The target was a PilZ domain-containing protein from Succinivibrionaceae, of which the sequence studied may represent a single domain. Its binding site combined several strands with neighbouring loops and presented both hydrophobic and charged side chains. The binder was an antibody Fv, whose heavy chain (HC) and light chain (LC) are each numbered sequentially. All structures and binding outcomes described here were computed, and none was measured.

Target sequence: MSGNKERRTFIRVELPIECRVILKGSVYDAKCLDLSATGMSLLLKNGSLAVGDSIQVISDDADDMPHIDAQAKVVRVIDPRSCKYGIKFEE

Starting design: VH: EVQLVESGGGLVQPGGSLRLSCAASGFTFSSYKMTWVRQAPGKGLEWIGYINSIGDVTYYASWAKSRSTISRDTSKNTVYLQMGSLRAEDMAVYYCARGGYGWFNYLAAWGQGTTVTVSS VL: AIRMTQSPSSFSASTGDRVTITCQASESSIYPLSWYQQKPGKAPKLLIYYTDKLASGVPSRFSGSGSGTDFTLTISSLQPEDFATYYCAQEYYSRSYYLVFGGGTKVEIK

Predicted complex (target, then binder):
């Protein structure tokens, strides 16, 4: 049982969110681990990214998940062993 | 310079259909989500629907879903709105708009609109 | 159904007045709110995004604030060119995605 029974919203945002990363025409599977107005942390399921890469992040369609479709740049390698990256949305 | 130019408006008959185009320039079209909004004479803004940057996710207002299709063609830098079963209440200026960079869909750029008139 | 209620629907004000327009959502959203300005015969123009950030080229007399369900657009010193209709808008996600506009607030200069 969750601690959410006091909430009055119709929206439930569940993290992590399944998504795709597009880099130079190649598509990689990933998860969004946290999300803010200006960026996110990504866990890449295949492939690798480098600081400075320009990517597009597109969330998978899901019933209770908001759709993400955003331009971003890789700004940090958080954990190369688990393919965890920090990205910043372009403005 | 970002530009969005709607076309395809004009006079249509009740029960007919429309197909509007929105030609985009001045930005990388395939990287942006796009939105259609309309405004009936003397009325407020009304969201019609959304298409994501690659065209594989669309969302529609509940009133539009049964009779509207939004699509895009990257080779022509163009977004389309097709709507059938037109009625008098569909008379409006139709705008396309481009979303911002982040994951929120604030409408950062707008076209000048194309007018659809539905005959009586 | 999600509703955005703008208040007032219209009013007249003098140059130099502080103008406050409110927008109330029927439900809270995870999305921030945006404000648009529309002059007669023209397309809307983005004024405020992320609830309180000015869009490029927008004068600093405009400001946005709010959270939860209650949001405010303020014009600190009304200018003649601010005669327009103002719309709030907010994305909402419940089973599906919606973008919802408020009904608009028409500002007339005396």

## Variant 1: HC Ser53 and LC Ser94

The main finding for HC S53W/LC S94D was a large predicted weakening of the interaction. In the starting design, HC Ser53 in CDR-H2 hydrogen-bonded to target Gln56 and Asp69, whereas LC Ser94 made no lasting contact. The variant could not be placed reliably on the target. Tryptophan may have been too bulky for this polar spot, although the aspartate could also have contributed.

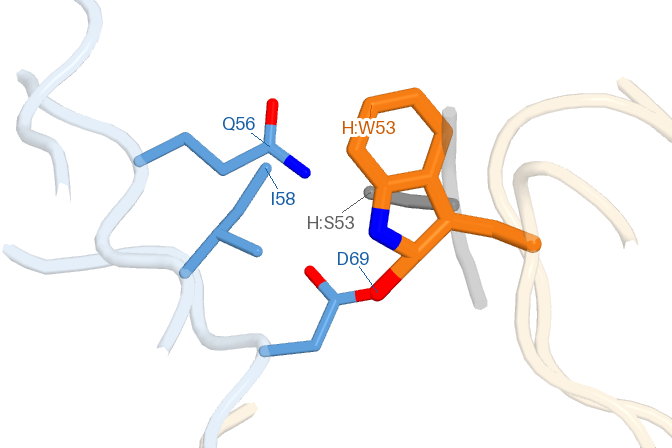
HC S53W near target Gln56, Ile58 and Asp69, with the old side chain gray, the new one orange and target residues blue. In every panel, a dashed line is a polar contact in that particular model; the discussion ignores those that don't recur across predictions.

## Variant 2: HC Ser53 and LC Tyr93

HC S53T/LC Y93M marked a steep predicted regression from the starting design. LC Tyr93 in CDR-L3 had lain against target Asp64, Met65 and Pro66, hydrogen-bonding to the backbone of Asp63 and Met65. Methionine lacks its ring and hydroxyl, while threonine adds a branch at HC 53. No dependable binding mode emerged, and the two effects could not be separated.

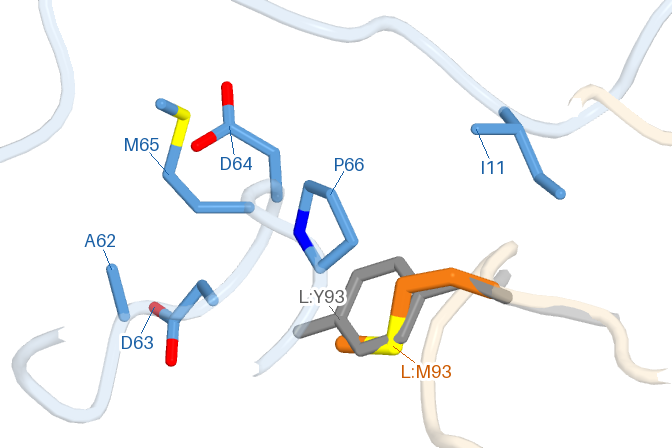
LC Y93M, laid onto the earlier design's pose, beside target Asp63, Asp64, Met65 and Pro66.

## Variant 3: HC Lys33 and LC Tyr92

HC K33A/LC Y92I gave a much poorer binder in the model. HC Lys33 in CDR-H1 had donated a hydrogen bond to the backbone of target Asp69, which an alanine side chain cannot do. LC Tyr92 had no persistent contact but might have supported its own loop. The variant's position on the target was uncertain.

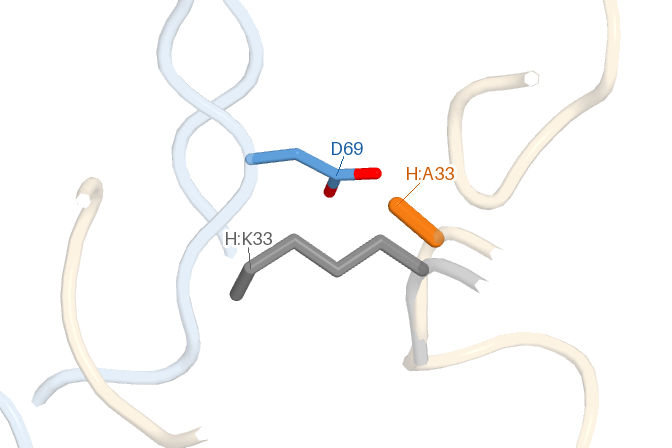
HC K33A beside target Asp69.

## Variant 4: HC Lys33 and LC Tyr92

With the starting design as the baseline, HC K33L/LC Y92G lowered predicted affinity. HC Leu33 only grazed target Asp69, and LC Gly92 stayed clear of the target. HC Asn52 also lost its hydrogen bond to target His67, and new contacts with target Asp61 and Ala37 did not compensate. Losing lysine's amine was a plausible cause, though the LC swap confounded that reading.

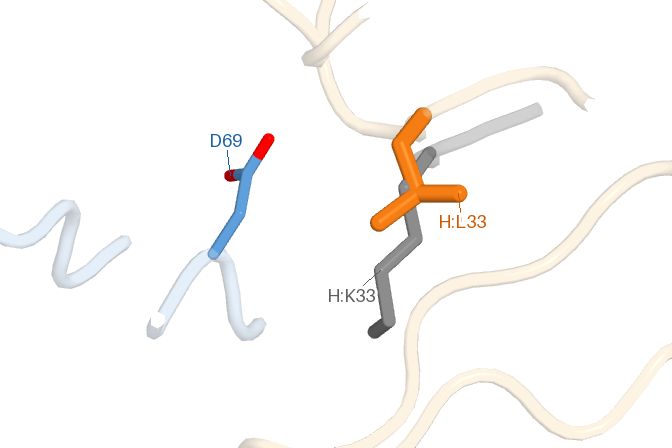
HC K33L beside target Asp69.

## Variant 5: HC Trp103 and LC Tyr93

For HC W103F/LC Y93G, computed affinity was diminished. In CDR-H3, phenylalanine retained tryptophan's packing against target Leu35, Pro66, Ile68 and Phe89 but, lacking the indole NH, lost the hydrogen bond to the Ser36 backbone. LC Gly93 gave up most of the tyrosine's hold on its target loop, and two contacts with target His67 disappeared. Either swap could have been responsible.

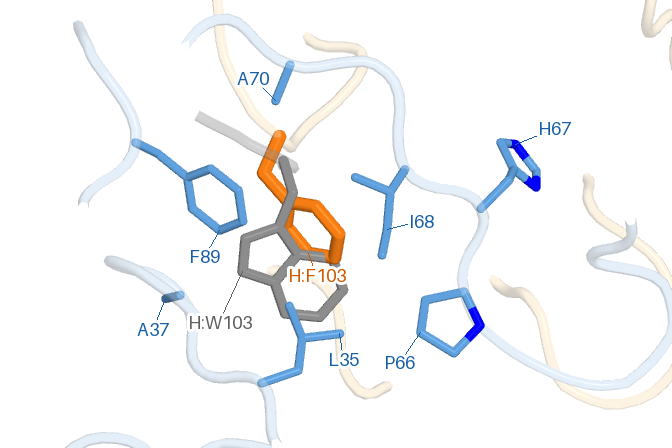
HC W103F among target Leu35, Pro66, Ile68 and Phe89.

## Variant 6: HC Tyr50

The prediction for HC Y50N was that binding went down. The tyrosine in CDR-H2 had rested against target His67, whereas the shorter asparagine made no consistent contact. New packing between HC Lys33 and target Asp69 apparently could not replace the aromatic ring.

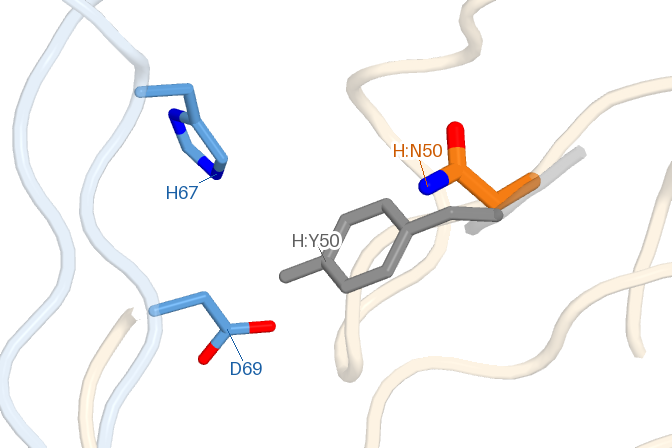
HC Y50N near target His67 and Asp69.

## Variant 7: HC Tyr101

The notable point about HC Y101F was that it strengthened the modelled interaction. This CDR-H3 residue kept its backbone-to-backbone hydrogen bond with target Gln71 and its packing on Glu90 and Glu91, but traded packing on Gln71 for Phe89. The hydroxyl had formed no hydrogen bond with the target, so removing it may have let the ring settle against a nonpolar neighbour at little cost. HC Ser31 and LC Tyr50 gained hydrogen bonds to target Gln56 and Ala37, respectively. This variant became the best design so far.

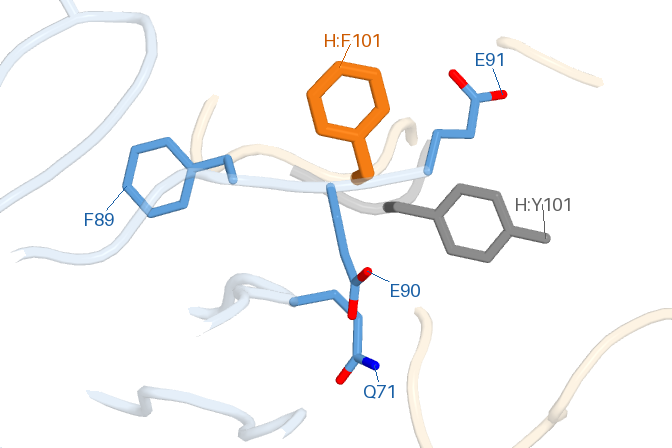
HC Y101F with target Gln71, Phe89, Glu90 and Glu91.

## Variant 8: LC Tyr93

LC Y93G represented a predicted regression from the best design so far. Glycine merely brushed the target loop, losing the packing across Asp64 to Pro66 and the hydrogen bond to the Met65 backbone. The bond between HC Phe101 and target Gln71 also vanished, while contacts around His67 rearranged. Made alone, this swap suggested that the tyrosine steadied the wider interface.

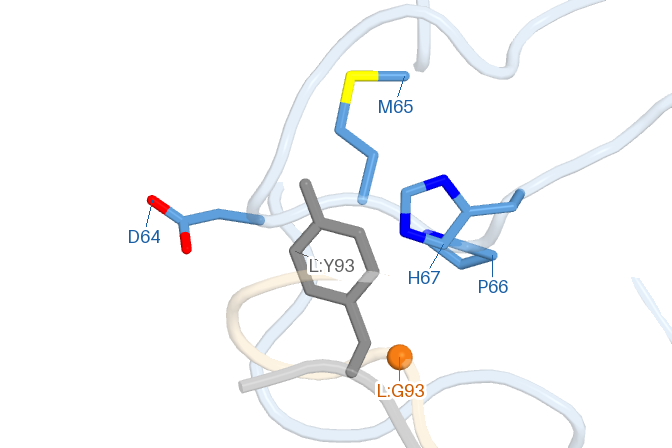
LC Y93G beside target Asp64, Met65, Pro66 and His67.

## Variant 9: HC Tyr59 and LC Tyr93

HC Y59G/LC Y93R yielded a far weaker predicted binder. HC Gly59 lost the tyrosine's packing on target His67. LC Arg93 packed only against Met65 and formed no salt bridge with the nearby aspartates. The binder shifted, and HC Phe101 lost its hydrogen bond to target Gln71, perhaps because two aromatic supports had gone at once.

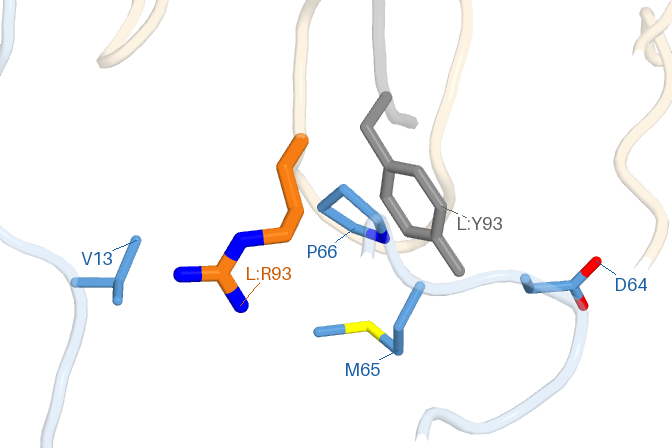
LC Y93R near target Asp64, Met65 and Pro66.

## Variant 10: HC Gly102

Against the best design so far, HC G102N reduced expected affinity. The glycine in CDR-H3 had made only glancing contact with target Asp69, Ala70 and Phe89. Asparagine packed on Phe89, but HC Ser31 lost its packing on target Gln71. A polar side chain may have suited this nonpolar surface poorly, or the loop may have needed glycine's flexibility.

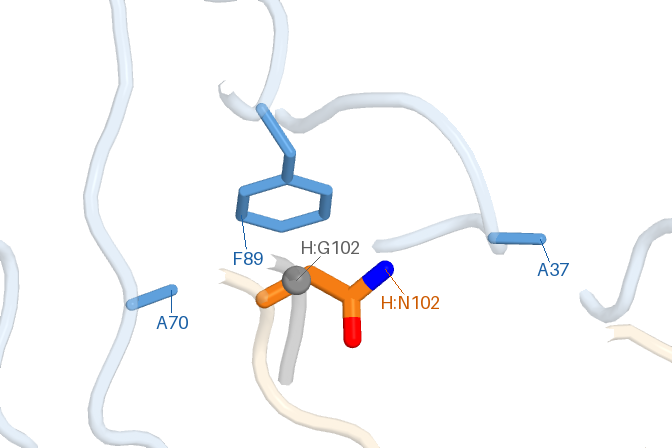
HC G102N near target Ala37, Ala70 and Phe89.

## Variant 11: HC Asp56 and HC Trp103

With HC D56G/W103V, computed affinity was sharply diminished. Glycine removed the carboxylate that had formed a salt bridge with target Arg20, and valine offered much less surface to the hydrophobic patch around target Leu35, Ile68 and Phe89. The complex was too uncertain to assign new contacts or apportion the loss.

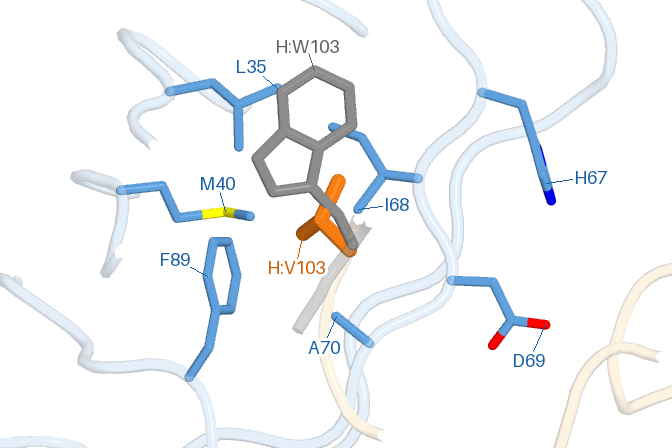
HC W103V facing target Leu35, Ile68 and Phe89.

## Variant 12: HC Ser31 and LC Leu33

For HC S31R/LC L33A, the model indicated that binding went up. HC Arg31 in CDR-H1 kept the serine's backbone hydrogen bond to target Gln56 and its packing on Gln71, and added a backbone bond to Gln71. HC Tyr32 gained a hydrogen bond to target Glu91, and HC Phe101 now packed on Gln71. LC 33 had no stable target contact before or after. The contacts pointed towards the arginine, but an indirect effect of the alanine remained possible. Both swaps were carried forward.

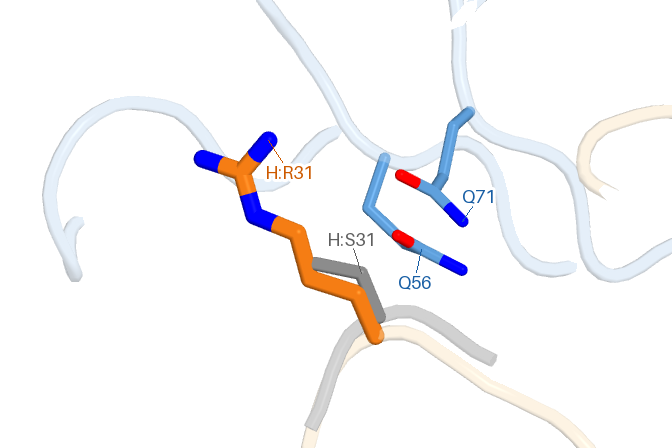
HC S31R beside target Gln56 and Gln71.

## Variant 13: HC Trp103 and LC Tyr93

The central result for HC W103I/LC Y93G was a weaker predicted interaction. HC Ile103 still packed on target Leu35, Ile68 and Phe89 but lost Ile11, Pro66 and the hydrogen bond to Ser36. LC Gly93 scarcely reached target Met65, and LC Ile30 lost contact with Pro66. Since LC Y93G had been unfavourable alone, the decline could not be pinned on the isoleucine.

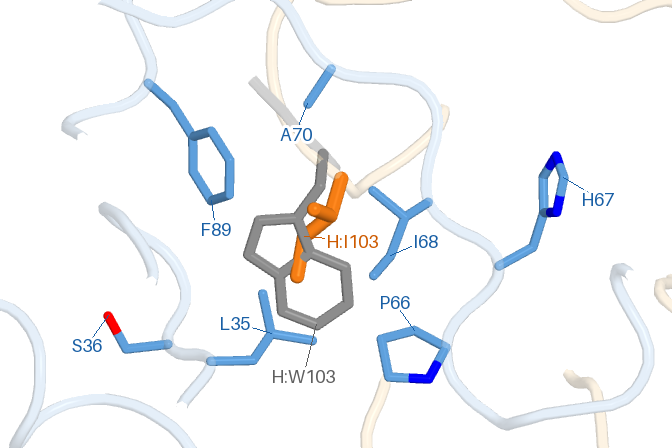
HC W103I with target Leu35, Ser36, Pro66, Ile68 and Phe89.

## Variant 14: HC Lys33

HC K33R amounted to a large predicted regression from the best design so far. Arginine preserved the hydrogen bond to the target Asp69 backbone and added packing there. However, neighbouring HC Arg31 lost its bond to target Gln56, HC Tyr32 lost Gln71 and Glu91, and HC Asp56 came close to the like-charged target Asp60. The broader guanidinium group may have disturbed CDR-H1, suggesting that shape mattered as well as charge.

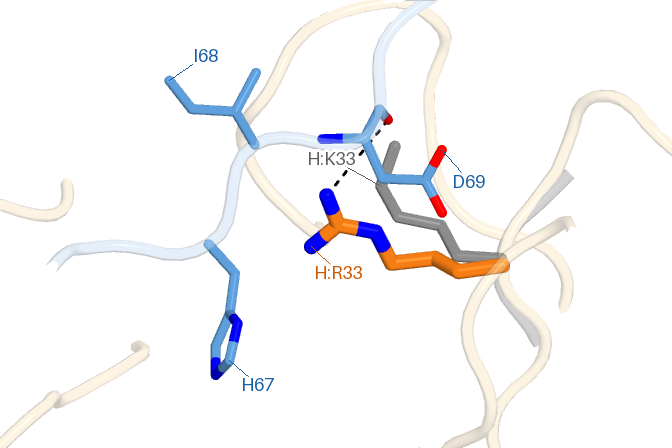
HC K33R beside target His67, Ile68 and Asp69.

## Variant 15: HC Trp103 and LC Ile30

HC W103I/LC I30R produced a better binder by prediction. HC Ile103 packed on target Phe10, Leu35 and Phe89, forgoing tryptophan's Ser36 bond and its other packing. LC Arg30 in CDR-L1 left target Ile11 and Pro66 to lie against Arg12, despite their like charges. LC Tyr31 took up Ile11, while at target His67, HC Asn52 and Tyr59 gained contacts as HC Tyr50 lost its own. These mixed changes did not clearly explain the gain, and neither swap was tested alone. Both were kept.

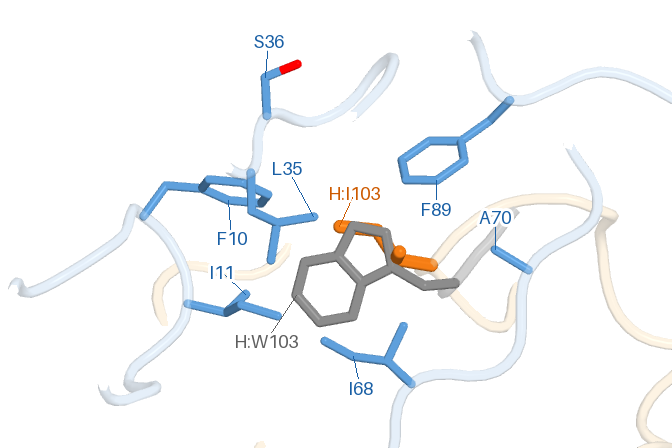
HC W103I among target Phe10, Ile11, Leu35 and Phe89.

## The final design and the target's preferences

The best design overall was variant 15, carrying HC S31R/Y101F/W103I and LC I30R/L33A. It was predicted to bind far better than the starting design, with a confidently modelled interface.

Final design: VH: EVQLVESGGGLVQPGGSLRLSCAASGFTFSRYKMTWVRQAPGKGLEWIGYINSIGDVTYYASWAKSRSTISRDTSKNTVYLQMGSLRAEDMAVYYCARGGFGIFNYLAAWGQGTTVTVSS VL: AIRMTQSPSSFSASTGDRVTITCQASESSRYPASWYQQKPGKAPKLLIYYTDKLASGVPSRFSGSGSGTDFTLTISSLQPEDFATYYCAQEYYSRSYYLVFGGGTKVEIK

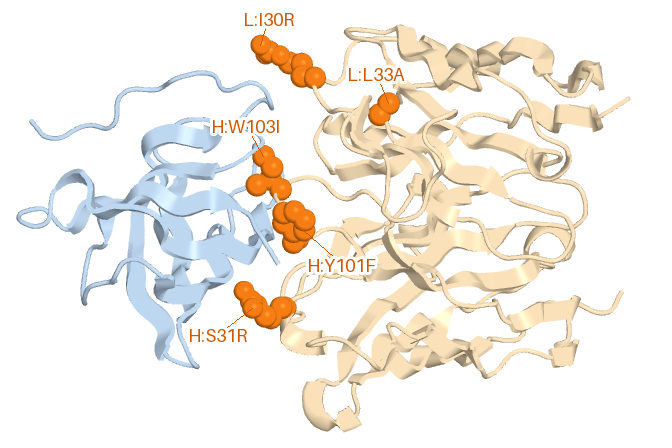
The final complex, with the target pale blue, the binder pale orange and side chains that differ from the start shown as orange spheres.

The predictions favoured a close polar fit along the target strand from Asp69 to Gln71, with lysine at HC 33, serine at HC 53 and backbone hydrogen bonds from HC 31 and HC 101. HC Asp56 supplied the salt bridge to target Arg20. Around target Phe89 and Leu35, they favoured phenylalanine at HC 101, glycine at HC 102 and a sizeable hydrophobe at HC 103, which did not have to be tryptophan. Tyrosines suited the target loop from Asp63 to His67, above all LC Tyr93, together with HC Tyr59 and, at least in the starting design, HC Tyr50. The arginines at HC 31 and LC 30 were supported only alongside their partner swaps.

Single swaps argued against arginine at HC 33, asparagine at HC 50 or HC 102, and glycine at LC 93. Paired swaps cautioned, less directly, against enlarging HC Ser53, placing a nonpolar residue at HC 33, or removing the side chains of HC Asp56 and Tyr59.